A tyrosine sits on one of the target's helices, its ring flanked by methionine, isoleucine and leucine side chains, with a glutamate about a turn away. It marks the site addressed here, on an HTH marR-type domain-containing protein from Lactobacillaceae. The binder is a 72-residue minibinder that meets the site with two helices. Every structure and binding effect below is a computer prediction, not a measurement.

Target sequence: MKMSNSIQRAMTNLTQLVRLHDYSEGIVELDRLGAIDMYYLEAINQLDNPTIGTISNLLGQSTPNTNYHIKKLLSLELVEKKIDPDDRRVTHLSVTSKYRDALNKNNDFWEDLQFRLEEEVLPKDFATFKRVLRQATELIAEKNPR

Starting binder: NPAIPAFIRSHEAASRRIDERYERVARRLEASDDDSEELEGQLFSLRIEKERLRVDYFREFRRLLRAEKRQQ

Structure prediction before any mutation:
Amino acid sequence: MKMSNSIQRAMTNLTQLVRLHDYSEGIVELDRLGAIDMYYLEAINQLDNPTIGTISNLLGQSTPNTNYHIKKLLSLELVEKKIDPDDRRVTHLSVTSKYRDALNKNNDFWEDLQFRLEEEVLPKDFATFKRVLRQATELIAEKNPR
Amino acid sequence: NPAIPAFIRSHEAASRRIDERYERVARRLEASDDDSEELEGQLFSLRIEKERLRVDYFREFRRLLRAEKRQQ
């Protein structure tokens, strides 16, 4: 066994550990979502109890496509329906506690990691680490232009 | 707001281009052992590019939604 590229090995290990952490914290349902599914989910999360029609119009998606994606999110228990109290023909959408908990666990992970690094590593070394990460990101971006 | 559907389409197009590149490299890796370390490195870089794309697009989408909500 030979470590022909220690940067590649380190980044692979880090990425795999982050993804394993996501699975262990119950974020796996978010991994089953495509980009469009995530746009529906984010719109429902950000808007104040939107209707299916509001979402369809906002995203520029047909009503059948919107219903398809909402049905998927319902089956994954990431969103829920509520009937309008004043009009039974109107259905509002909201995200579930399951979705909110998954987001909080992900944010908590990164905040906790930063606190632990700040306590375990000399401030100078941590500052250098962050700077080098940014430089590496810029080098990668140059190789794969926007 | 007509900017939001166009924004989503641009994300889909960029994501599709990364996926196509990923598939080409993955097929070369399956077909040959000779360049496996370099090809694996390329697959890794494409996974990183895909994650950066997702983070950047959803960060901007959240800004667009906040602006849309304030307009209404």

The tyrosine is target Y39. Each variant is built on the incumbent, the best design so far, and compared with it. Swaps are always in the binder, and carry forward only when the modelled interface improves.

## Variant 1: I8E, E40V

Binder I8, on the first helix, packs against target Y39 and L59, while E40, on the second, has no steady partner. With both swapped, the modelled interface deteriorates sharply, and no reliable pose emerges. A carboxylate between a ring and a leucine would be costly to bury, so I8E is the likelier cause, though it is not isolated.

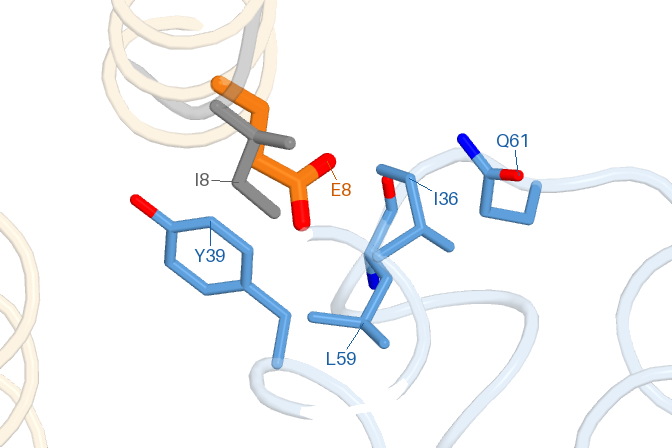
I8E laid onto the earlier pose beside target I36, Y39, L59 and Q61, with the old side chain gray, the new one orange and target residues blue. Here and below, any dashes link polar atoms that lie close in one sampled model; the discussion ignores those that don't recur across predictions.

## Variant 2: E37M, E40W, E51V, F61M

Of these second-helix residues, F61 lies against target Y39, E42 and L59, E51 grazes target R19, and E37 and E40 make no lasting contact. The result is a severe deterioration of the modelled interface, with no dependable placement. Flexible methionine may fill the space less well than a flat ring, but any of the swaps could contribute.

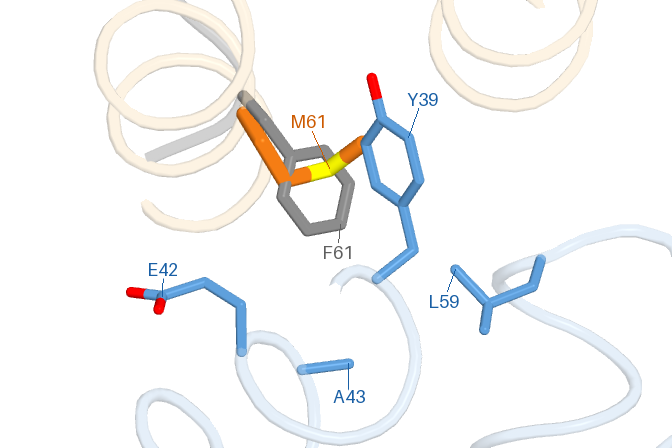
F61M laid onto the earlier pose, with target Y39, E42, A43 and L59.

## Variant 3: R21E, I48K, R62Y, K69E

Binder R62 forms a salt bridge with target E42. I48 and K69 brush target T15 and Q46 respectively, and R21 has no regular partner. The modelled interface deteriorates badly, leaving the pose uncertain. Tyrosine cannot replace the charge pairing, and the binder as a whole becomes more negative, which may suit this acidic patch poorly.

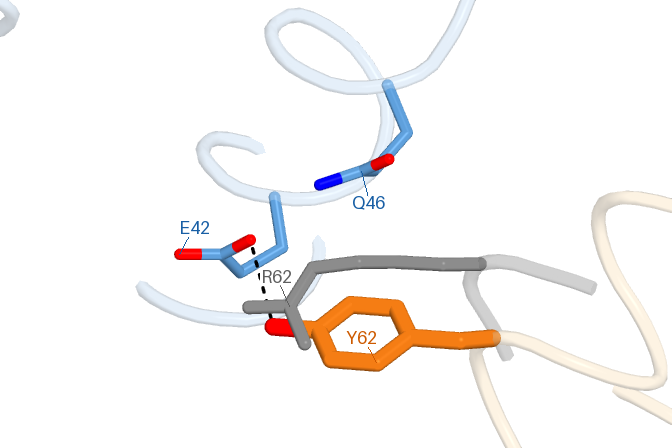
R62Y with target E42 and Q46.

## Variant 4: E40D

This swap shortens a binder glutamate that has no steady contact. The modelled interface is essentially unchanged. D40 gains a backbone hydrogen bond with target Q8, but such a peripheral bond probably offers little over bonding to water.

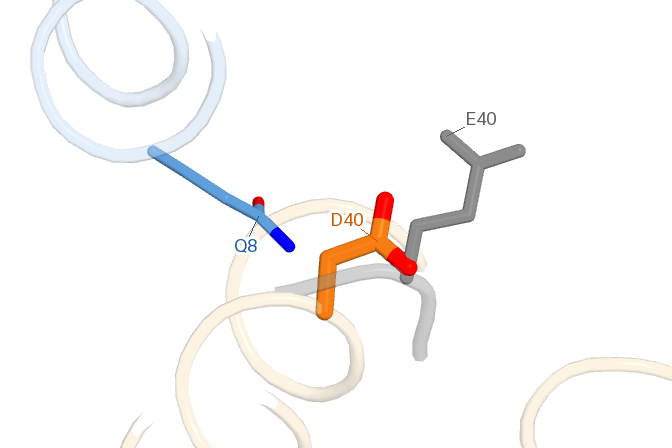
E40D with target Q8.

## Variant 5: E37M

Binder E37, also without a stable partner, becomes methionine. The modelled interface holds level. M37 only skims target M3, apparently burying too little surface to matter. This swap is therefore unlikely to explain variant 2 by itself.

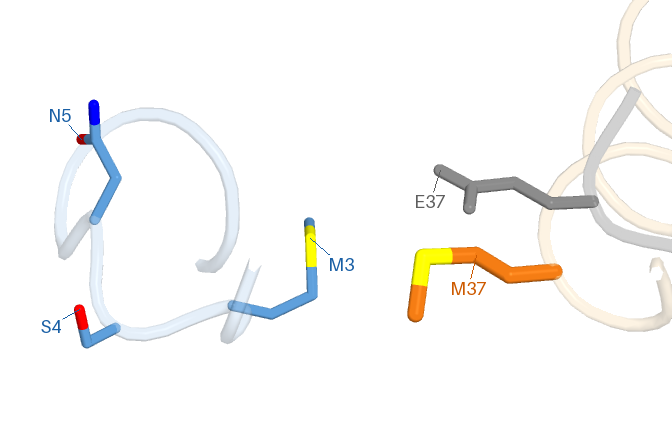
E37M with target M3, S4 and N5.

## Variant 6: E40L, I48T

Binder E40 has no consistent contact, and I48 just reaches target T15. Swapping both leaves the modelled interface about where it was. Neither new side chain engages the target. Elsewhere, binder R54 gains a hydrogen bond to the target L33 backbone and F58 meets target E42, without net benefit.

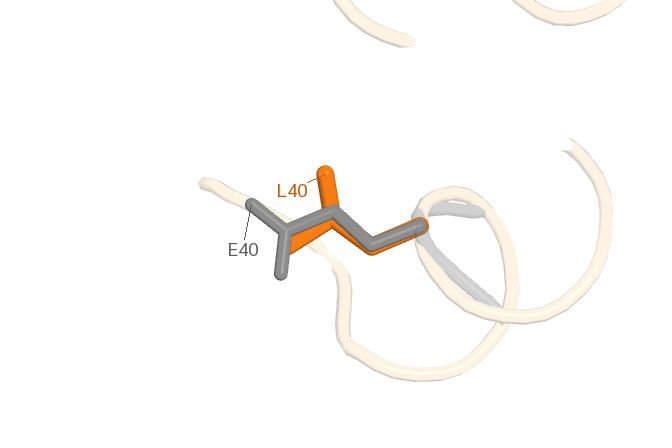
E40L with the old binder laid onto the new pose, and no target residue close enough to draw.

## Variant 7: I8A

Alanine replaces the binder isoleucine that rests on target Y39 and L59. The modelled interface deteriorates, and the binder has no convincing pose. Since no charge is introduced, the loss suggests that position 8 needs nonpolar bulk that a methyl group cannot supply.

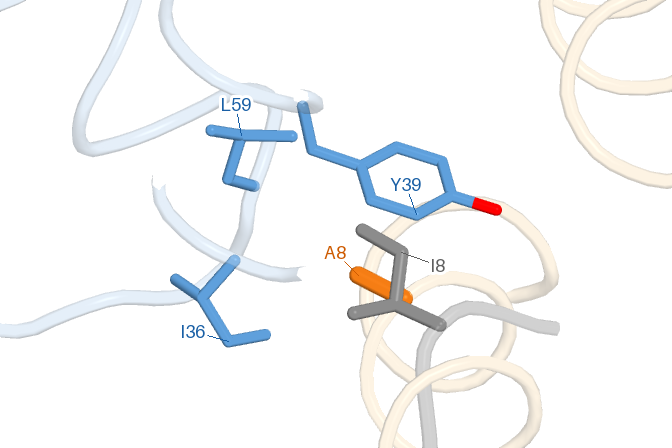
I8A with target I36, Y39 and L59.

## Variant 8: Y57D

Binder Y57, on the second helix, makes only glancing contact with target Y39. With aspartate there, the modelled interface improves greatly, and this variant becomes the incumbent.

D57 still only grazes Y39, but the pose shifts. Binder H11 now packs on target A35, F58 reaches target E42, and R54 hydrogen-bonds to the target L33 backbone. Removing a bulky ring may let the helices settle differently. The contacts do not fully explain the gain, since the latter two also appeared in variant 6.

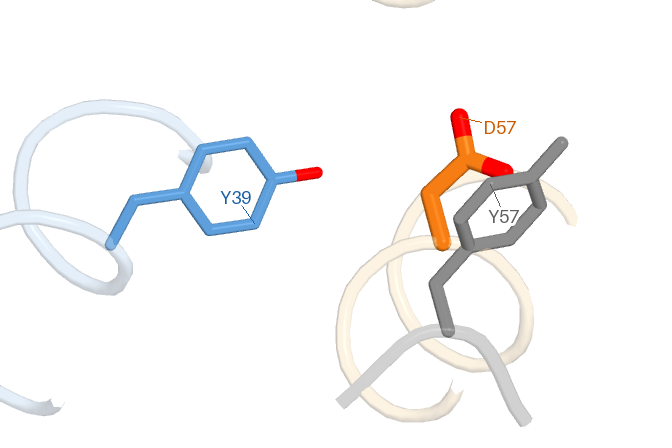
Y57D with target Y39.

## Variant 9: F7H

Binder F7 packs against target Y39 from the first helix. This swap makes the modelled interface deteriorate steeply. H7 holds no steady contact, and binder H11 loses both its packing and its hydrogen bond with Y39. The smaller, more polar ring seems unable to hold the tyrosine, and the damage extends a helical turn away.

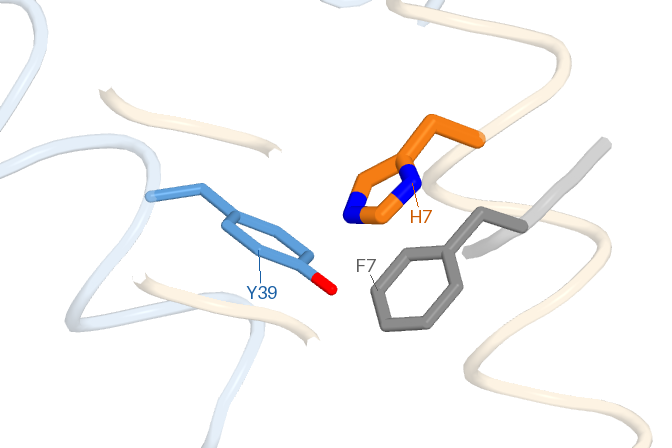
F7H with target Y39.

## Variant 10: D57H, E68D

Binder D57 lies at the edge of target Y39, and E68 rests on target L58. A large deterioration of the modelled interface follows, with no trustworthy pose. Returning a ring to position 57 may undo the earlier gain, while the shorter D68 may fall short of L58. The two effects cannot be separated.

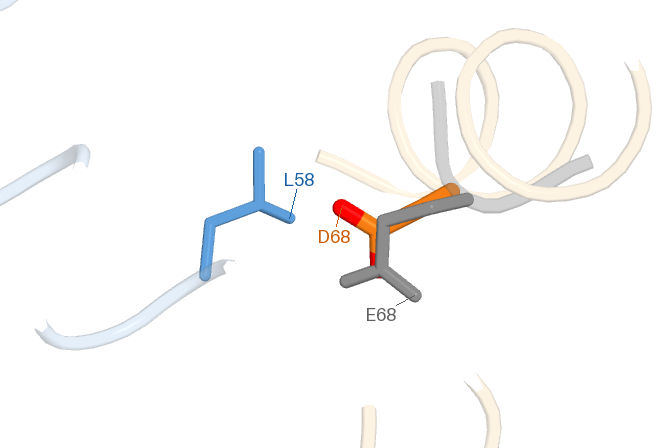
E68D with target L58.

## Variant 11: R54K, K69I

In the incumbent, R54 hydrogen-bonds to the target L33 backbone, while K69 bonds to the target Q46 backbone and packs on L47. The modelled interface improves, and both swaps carry forward.

K54 keeps its bond and adds packing on target G34, A35 and M38. I69 gives up its bond but lies against Q46 and L47. The pose shifts, bringing binder V55 and R59 onto target Y23 and taking E68 off L58. Broader packing plausibly explains the gain, though neither swap can claim it alone.

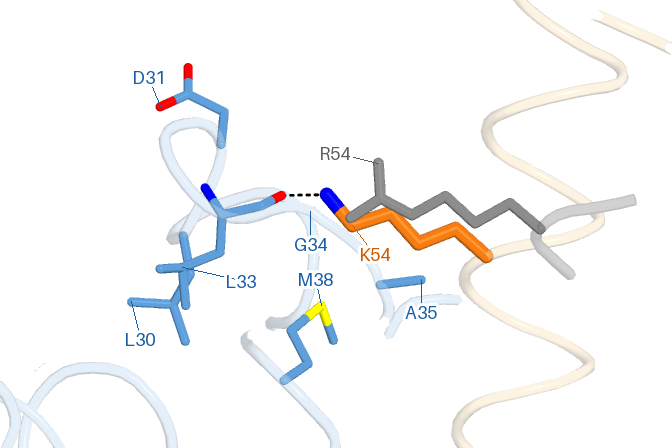
R54K with target L30, D31, L33, G34, A35 and M38.

## Variant 12: E12D, E37M, E38D, I69V

Binder E12 packs on target I36, and I69 on target Q46 and L47. E37 brushes target S4 and R9, and E38 has no steady partner. Here the modelled interface deteriorates. D12 and V69 only skim I36 and L47 respectively, M37 grazes target N5 and Q8, and D38 stays unengaged. The pose moves, and the packing on target Y23 disappears. The shortened side chains probably lack the reach their positions need.

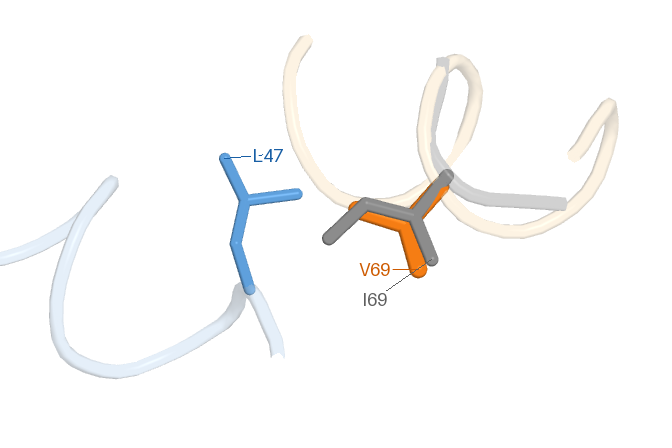
I69V with target L47, the old binder laid onto the new pose.

## Variant 13: R62K

Binder R62 packs on target E42 and pairs with its charge. Lysine makes no appreciable difference to the modelled interface. K62 still lies on E42 but forms its salt bridge with target E25, and binder E68 regains target L58. One charge pair appears to substitute for the other.

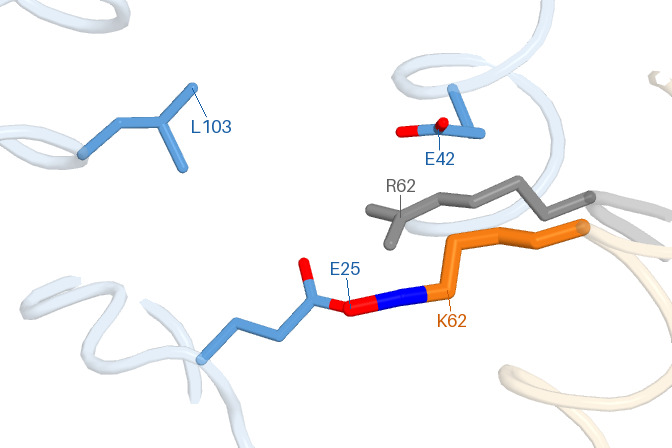
R62K with target E25, E42 and L103.

## Variant 14: E12M, R59K, R62K, E68W

Binder E12 lies on target I36, and R59 packs on target Y23 and bonds to its backbone. R62 pairs with target E42, while E68 grazes target L58. Together the swaps improve the modelled interface, giving a new incumbent.

M12 and K59 keep their predecessors' contacts, K62 pairs with target E25, and W68 covers target L47 and L58. As R62K alone was neutral, the likeliest contributors are M12 and W68, which put nonpolar side chains where carboxylates faced nonpolar surface. Neither is tested alone.

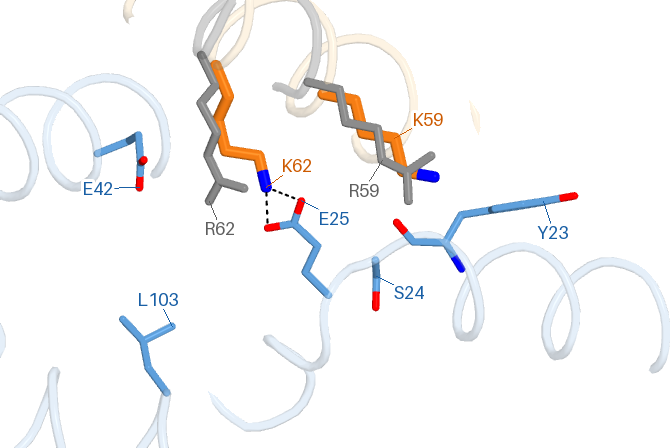
R62K and R59K with target Y23, S24, E25, E42 and L103.

## Variant 15: M12H, G41E, D57L, L65K

Binder M12 packs on target I36, and L65 on target E42 and Q46. G41 and D57 lightly touch target R9 and Y39 respectively. The modelled interface deteriorates heavily, and no pose is dependable. Polar replacements at 12 and 65 could spoil the packing, and added bulk at 41 or 57 could also interfere.

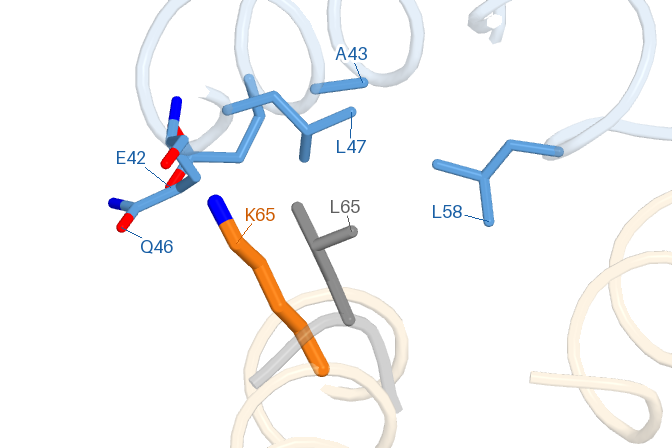
L65K laid onto the earlier pose, with target E42, A43, Q46, L47 and L58.

## Variant 16: I8V, R52Q

Binder I8 sits against target Y39 and L59, and R52 against target L20. Little changes in the modelled interface. V8 lightly touches target I36, Y39, L59 and Q61, while Q52 has no steady contact. In this background, valine seems to retain enough of the branched, nonpolar bulk that alanine lacked.

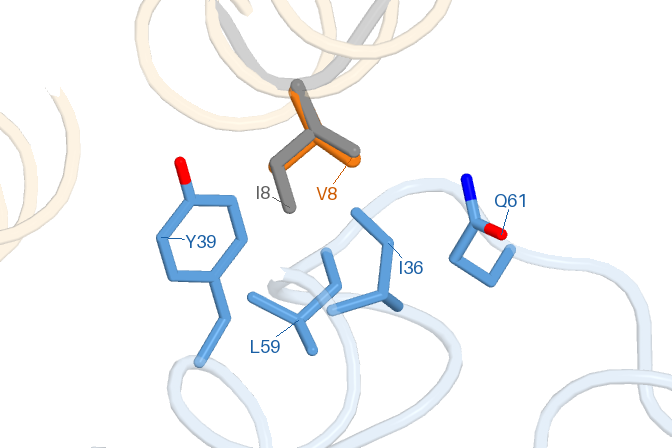
I8V with target I36, Y39, L59 and Q61, the old binder laid onto the new pose.

## Variant 17: F58D, L65H

Binder F58 spans target M38, Y39 and E42, and L65 packs on target E42 and Q46. The deterioration of the modelled interface is large, with no credible pose remaining. Aspartate removes a broad ring and would put negative charge beside E42, a plausible cause, though H65 may share the blame.

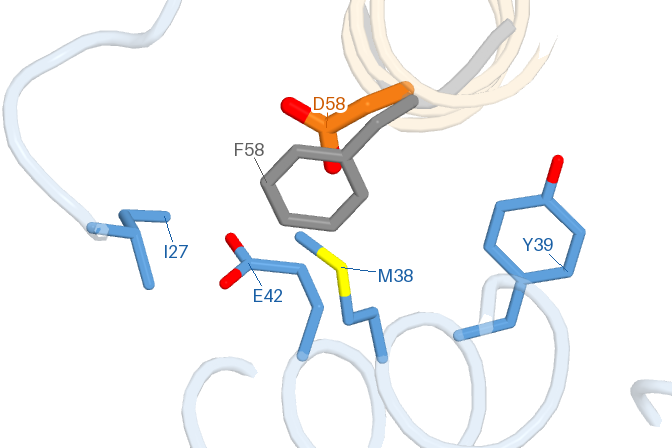
F58D laid onto the earlier pose, with target I27, M38, Y39 and E42.

## The best design

Variant 14 is the best overall, carrying E12M, R54K, Y57D, R59K, R62K, E68W and K69I. Its interface is confidently predicted and far better than that of the start.

Final binder: NPAIPAFIRSHMAASRRIDERYERVARRLEASDDDSEELEGQLFSLRIEKERLKVDDFKEFKRLLRAWIRQQ

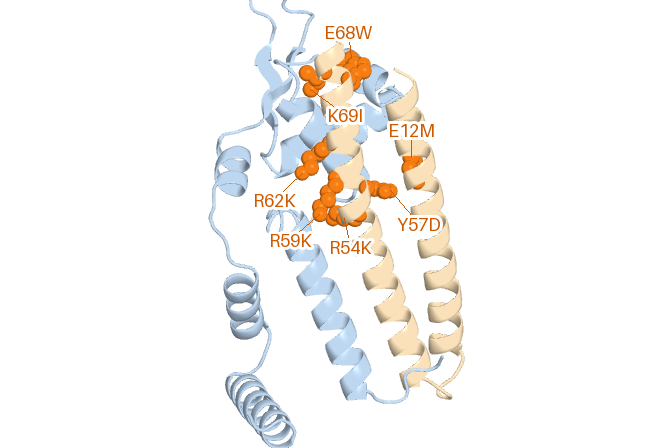
The whole final complex, with the target pale blue, the binder pale orange and side chains that differ from the start as orange spheres.

## What this target wants

The predictions favor enclosing target Y39 with binder F7, F58 and F61, a branched nonpolar residue at 8, and H11 as a hydrogen-bond partner. Beside this core, they favor a small aspartate over tyrosine at 57.

Further out, the favored design places long or bulky nonpolar side chains at binder 12, 65, 68 and 69, covering target I36, Q46, L47 and L58. Lysines at 54 and 59 combine packing with bonds to the backbones of target L33 and Y23. Either arginine or lysine at 62 can pair with a nearby target glutamate.

The models argue against histidine at 7 and alanine at 8. With less certainty, because the swaps came in groups, they also disfavor charge at 8, 58 or 65, renewed bulk at 57, and shortening 12 or 69. Swaps at peripheral positions 37 and 40 bring no predicted gain.